Q: A loop arginine stands out among the mostly small, nonpolar residues of this site on an alphaproteobacterial fructose-2,6-bisphosphatase.

The target is: MRLIYFSHPEVVIDPAVPVPDWSLTAPGRARLAPLVALGWPGDGVRIVASPERKAQETAAALGRPFVTDPETGEIDRSSTGYLPAAEHERQADLLFAHPQDSANGWERAVDAQARMVAALARHGAGGDLLFVGHGAVGTLLWCHVSGRPIARAEDQPRGGCVWMAEGDQGGWRPLHPWRPVEALD

The starting nanobody is: QVQLQESGGGLVQPGGSLRLSCAASGFTFSDNDMYWVRQAPEKGLEWVSTIMAGGNTTIYKESVKGRFTVSRDNAKNTLYLQMNSLKPEDAAQYYCATKAQVGNVPVRLYRGQGTQVTVSS

In silico complex, binder last:
């Protein structure tokens, strides 16, 4: 079976709104156009979306039925909330560099990876699967399926990217790492 | 029933221009985003351009940006693609497409039969 992970595109950053409630920007939503126009990911692929607003909007734009798994949300960063871009990048570096530690109260990378692996186990028996979610947890799942150590080097170049693997619960074979949606064949 | 009919294809030399049209019926054209996609021989389907329902937002594949212009006439239920500075790699069957809900049918992707664009070196 194919395992596909799609990270939401760019979001409206609003410090007055809780991070899980941020919406896609108009340019970010527009980046979905190629996928929508081509009927991606295909009619036989089951879709599981993160409960966060941006992921729900991304999945809904694909125009197919999907289910929500509450355990597939981004890193819990409610301890800091909004951070300016440079500070956020420092926190992301710490998350990936020290996966067994919490920096400033953020969820540990190993805990987030474990819940994503469990979500894969819950959904992975039923045929081709698309997760719609986020960069950090998507990268952590990628590290698991590709057999790579957790590292920031595996992170997506930007939101709106896809990675793929094939296999089943007995083992996954990576097909490609993160690619921007514009670079999909 | 949704119908999409493309026209305006033909043979042009490199650097030439063509204007494609897509006549639409069977859905509320003004409420739906419209797409152009293309398929070259022995290749997969490729997205070219999108115009949103309001007509104010247009989006292009990078390789056609600045050469192609998508537009719509909601009064005539017609989608257009102006293709300038055509290259051999633009040669393909061109299709218009939309996602629409008609009656009790869930939202589906509809695509026409296409019009052929040939760019002869």

How do they meet?

A: The structures and binding effects are computed estimates, untested by experiment. With each chain numbered sequentially, binder Y35 in CDR1 and framework residues V37, L45 and W47 cover a helical target patch of A33, P34, V36, A37 and L38. In CDR2, T50 touches target A33 and I59 touches target A30. In CDR3, K99 rests against target V36 and hydrogen-bonds to the backbone of target L62.

Q: Does the binder mutation I59→Y sacrifice binding strength?

A: No, predicted strength improves greatly. Tyrosine keeps target A30 and also reaches A33, so its broad ring plausibly covers these small side chains better, although binder V37 loses target A37. This variant becomes the reference, the design that a trial builds on and is compared with.

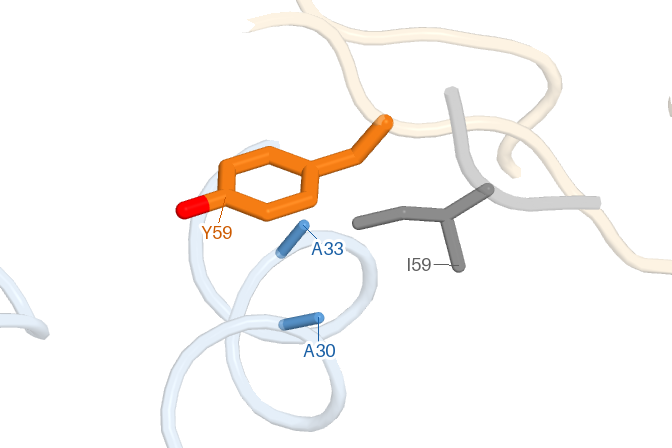
I59→Y is shown with target A30 and A33, the old side chain in gray, the new in orange and target residues in blue. Throughout, dashed lines are the polar contacts of just the one model drawn; the discussion ignores those that don't recur across predictions.

Q: Explain what K99→N + L109→T does to binding.

A: It enhances predicted binding and becomes the reference. N99 trades lysine's contacts for hydrogen bonds to target R64 and the V36 backbone. Also in CDR3, L109 only grazed the target, whereas T109 sits against G39 and hydrogen-bonds to D43 and R64. Binder V107 and R108 gain target R64 and D43 respectively, while W47 loses target L38. Short polar side chains may seat the loop better, but this trial cannot separate the mutations.

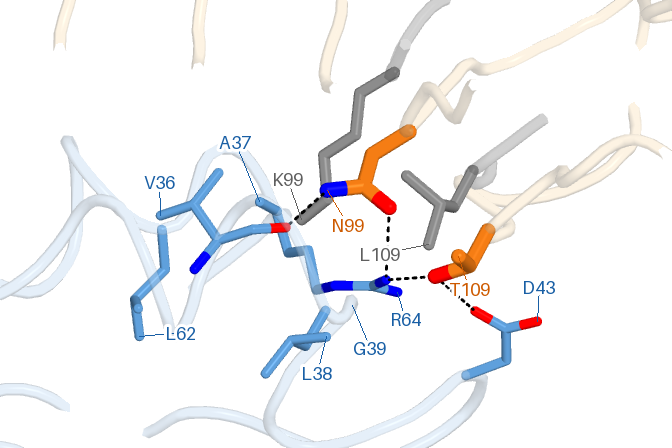
K99→N + L109→T is shown with target V36, G39, D43, L62 and R64.

Q: What would you expect from T50→V + R108→A + T109→S?

A: Probably much weaker binding. The reference's T50 skims the target helix, while R108 and T109 both engage target D43. Trimming those CDR3 side chains may remove support, but the variant has no reliable placement from which to read new contacts.

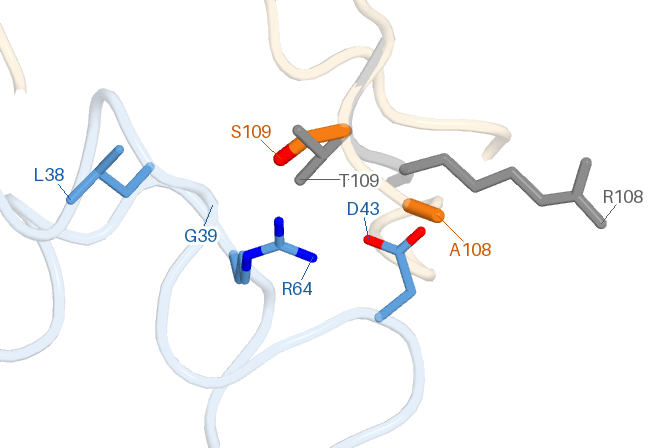
R108→A + T109→S is laid onto the reference pose near target L38, G39, D43 and R64.

Q: Does R108→F cost binding strength?

A: No, predicted strength is about the same, and the reference stays. Phenylalanine lies against target D43 as arginine does, suggesting that this contact needs no positive charge.

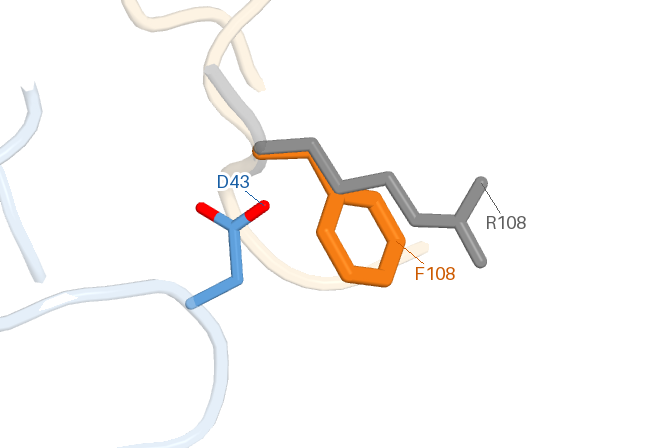
R108→F is shown beside target D43.

Q: Explain the effect of Y35→V + N99→Q + T109→A.

A: It severely impairs modeled binding. Valine lacks the ring that covers target V36 and A37, glutamine lengthens a hydrogen-bonding side chain, and alanine removes the hydroxyl near target D43 and R64. Any of these could matter, and no trustworthy bound arrangement emerges to distinguish them.

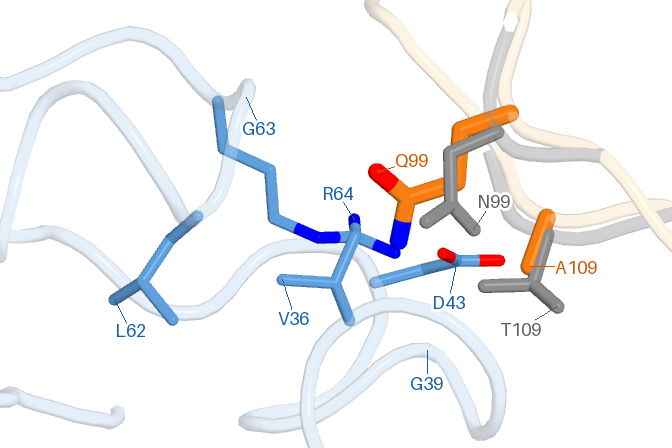
N99→Q + T109→A is overlaid on the reference pose near target V36, G39, D43 and R64.

Q: What, if anything, should Y59→R + V107→W + R108→F do?

A: Probably weaken binding greatly. In the reference, Y59 covers target A30 and A33, and V107 fits against target R64 and P65. The new contacts are uncertain. Since R108→F alone is tolerated, suspicion falls on tryptophan's bulk or on placing a charge beside the alanines.

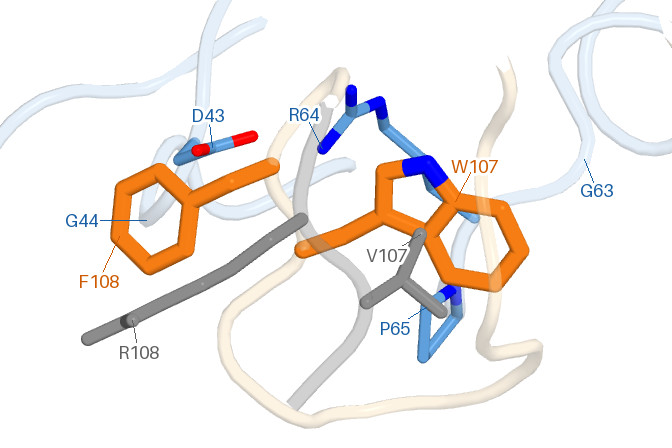
V107→W + R108→F is laid onto the reference pose near target D43, G63, R64 and P65.

Q: Does Y59→L sacrifice strength?

A: No, computed strength is roughly preserved, though the reference keeps tyrosine. Leucine loses target A30 and only brushes A33. The contacts do not explain why that costs so little, given tyrosine's earlier gain.

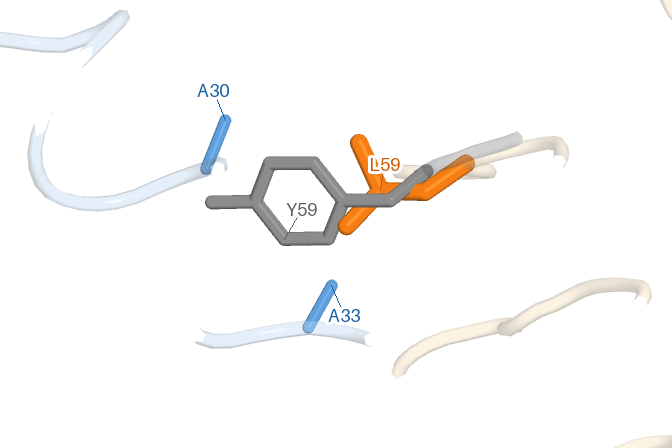
Y59→L is shown with target A30 and A33.

Q: Explain what V105→G + T109→L does.

A: It leaves predicted binding about unchanged and is not kept. Position 105 in CDR3 makes no lasting contact either way. L109 gives up threonine's hydrogen bonds to target D43 and R64 but lies against L38 and G39, so nonpolar contact may compensate.

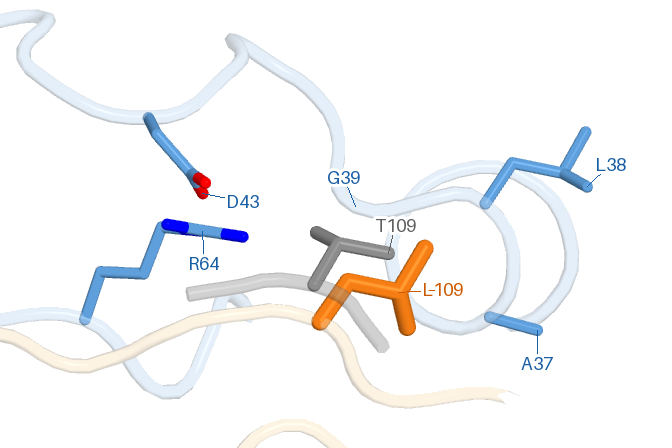
T109→L is shown with target L38, G39, D43 and R64.

Q: What would you expect N99→R + V107→S to do?

A: Probably weaken binding sharply. R99 replaces asparagine's hydrogen bonds with a salt bridge to target D43, but presses its positive charge close to target R64. S107 loses valine's hold on target R64 and P65, and binder R108 and T109 also lose contacts. Repulsion and lost packing may both outweigh the salt bridge.

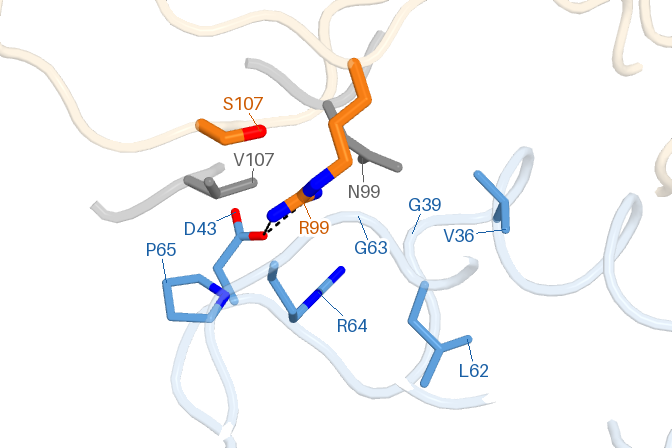
N99→R + V107→S is shown with target V36, D43, R64 and P65.

Q: Does M52→D + N99→R + V107→P give up strength?

A: Yes, the predicted loss is large. Position 52 in CDR2 has no steady contact before or after. R99 hydrogen-bonds to the backbone of target G63 but again sits beside R64. P107 merely grazes target G63 instead of covering R64 and P65, and binder R108 and T109 again lose contacts, suggesting an unseated loop.

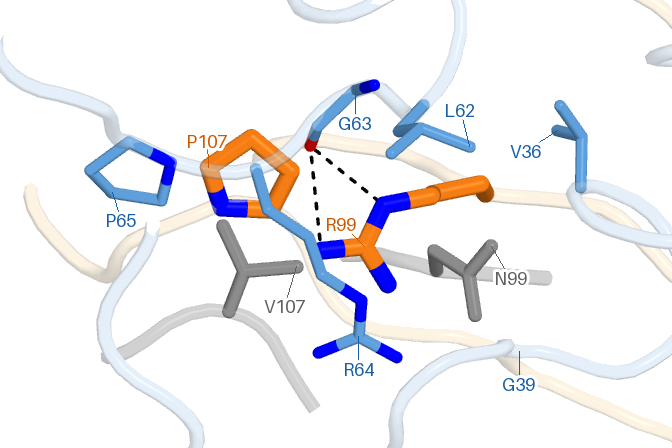
N99→R + V107→P is shown with target V36, G63, R64 and P65.

Q: Explain how V107→N + T109→L affects binding.

A: It greatly impairs predicted binding. N107 only skims target G63 and R64, L109 touches target L38 without threonine's hydrogen bonds, and binder R108 leaves target D43. Because T109→L is tolerated when V107 is present, losing valine is the likelier cause.

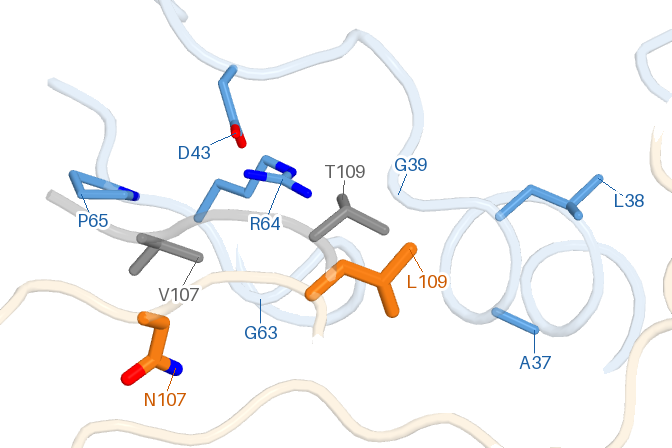
V107→N + T109→L is shown with target L38, D43, G63, R64 and P65.

Q: What do you expect from M52→D + G55→S + T109→H?

A: Probably stronger binding, and all three mutations enter the reference. H109 keeps target G39 and the bond from its own backbone to D43, and adds packing against target L38. Threonine's other hydrogen bonds go, as do binder Y59's contacts with target A30 and A33. The ring's added coverage may help, but the CDR2 mutations could contribute too, although neither position steadily touches the target.

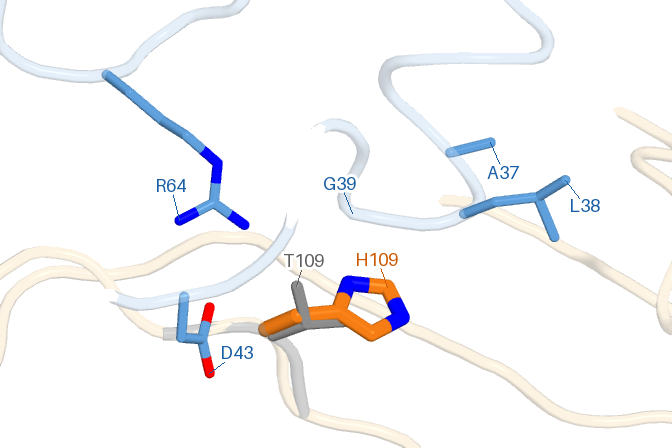
T109→H is shown with target L38, G39, D43 and R64.

Q: Does R108→Q sacrifice strength?

A: No, predicted strength holds about level, and the reference keeps arginine. Glutamine also rests against target D43, again suggesting that charge is dispensable here.

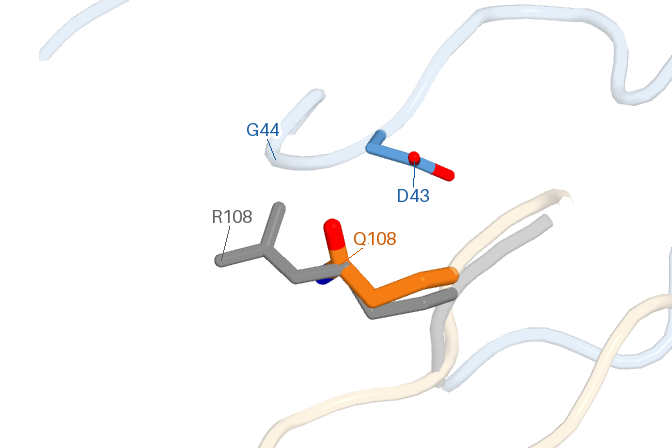
R108→Q is shown with target D43 and G44.

Q: Explain what N99→R + Q101→D + V107→P does.

A: It strongly impairs modeled binding. R99 exchanges the bond to target V36 for one to the L62 backbone and a salt bridge with D43, yet crowds the like-charged R64. Proline, which has no backbone NH, loses V107's backbone bond to target R64 and scarcely reaches P65. Position 101 in CDR3 makes no steady contact either way, and R108 loses target D43. New contacts from binder P106 and H109 apparently cannot compensate.

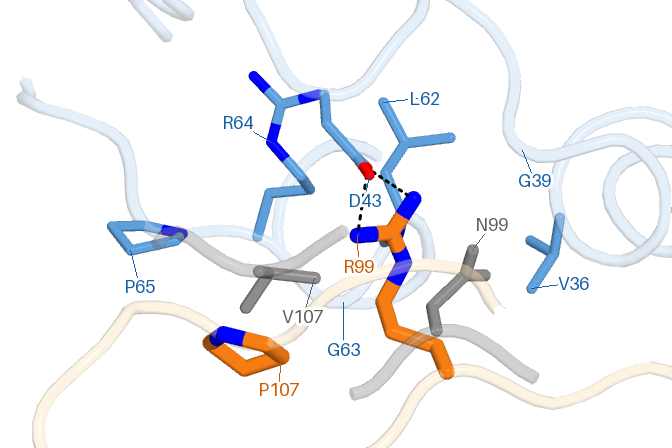
N99→R + V107→P is shown with target V36, D43, L62, R64 and P65.

Q: What, if anything, would N99→R + H109→S do?

A: Probably weaken binding greatly. R99 loses the bond to target V36 and again pairs with D43 close to R64. S109 only brushes target G39 and D43, without histidine's packing. Binder V107 loses its backbone bond and R108 its contact, so CDR3 seems to loosen, despite added helix-side contacts from L45, W47 and Y59.

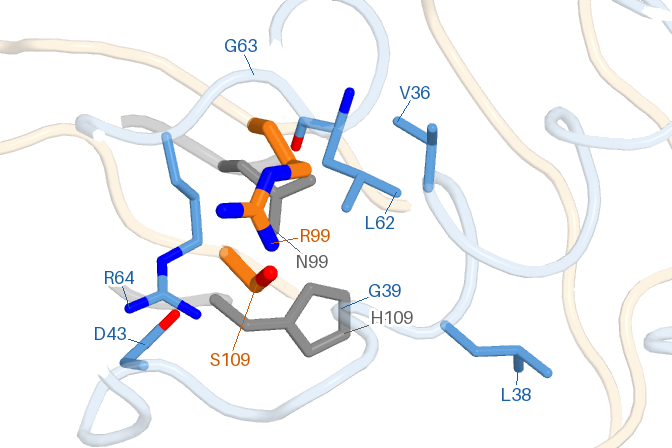
N99→R + H109→S is shown with target V36, L38, G39, D43 and R64.

Q: Which design ranks highest?

A: The one carrying M52→D + G55→S + I59→Y + K99→N + L109→H, predicted to bind far better than the start, with a confidently modeled interface.

Its sequence is: QVQLQESGGGLVQPGGSLRLSCAASGFTFSDNDMYWVRQAPEKGLEWVSTIDAGSNTTYYKESVKGRFTVSRDNAKNTLYLQMNSLKPEDAAQYYCATNAQVGNVPVRHYRGQGTQVTVSS

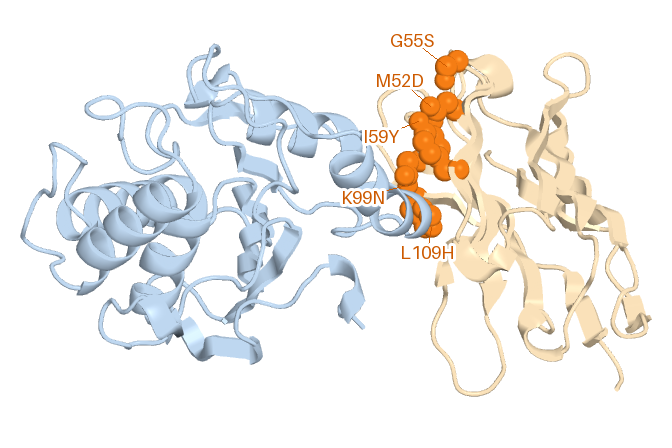
The final complex shows the target in pale blue and the binder in pale orange, with side chains that differ from the start as orange spheres.

Q: What does this target want from a binder?

A: The predictions favor aromatic and nonpolar cover for the target helix, supplied by binder Y35, V37 and W47. Tyrosine outranks isoleucine at 59, though leucine does about as well and the tyrosine contacts do not persist.

In CDR3, they favor a compact, neutral asparagine at 99, bonding to the backbone of target V36, and valine at 107, against target R64 and P65. Position 108 accepts arginine, phenylalanine or glutamine beside target D43. At 109, threonine and leucine are comparable, while the top design's histidine combines packing against target L38 and G39 with a backbone bond to D43.

They disfavor arginine at 99 near target R64, replacing V107 with polar residues, proline or tryptophan, and shrinking 109 to serine or alanine. Each of these warnings is an inference from mutations made in combination.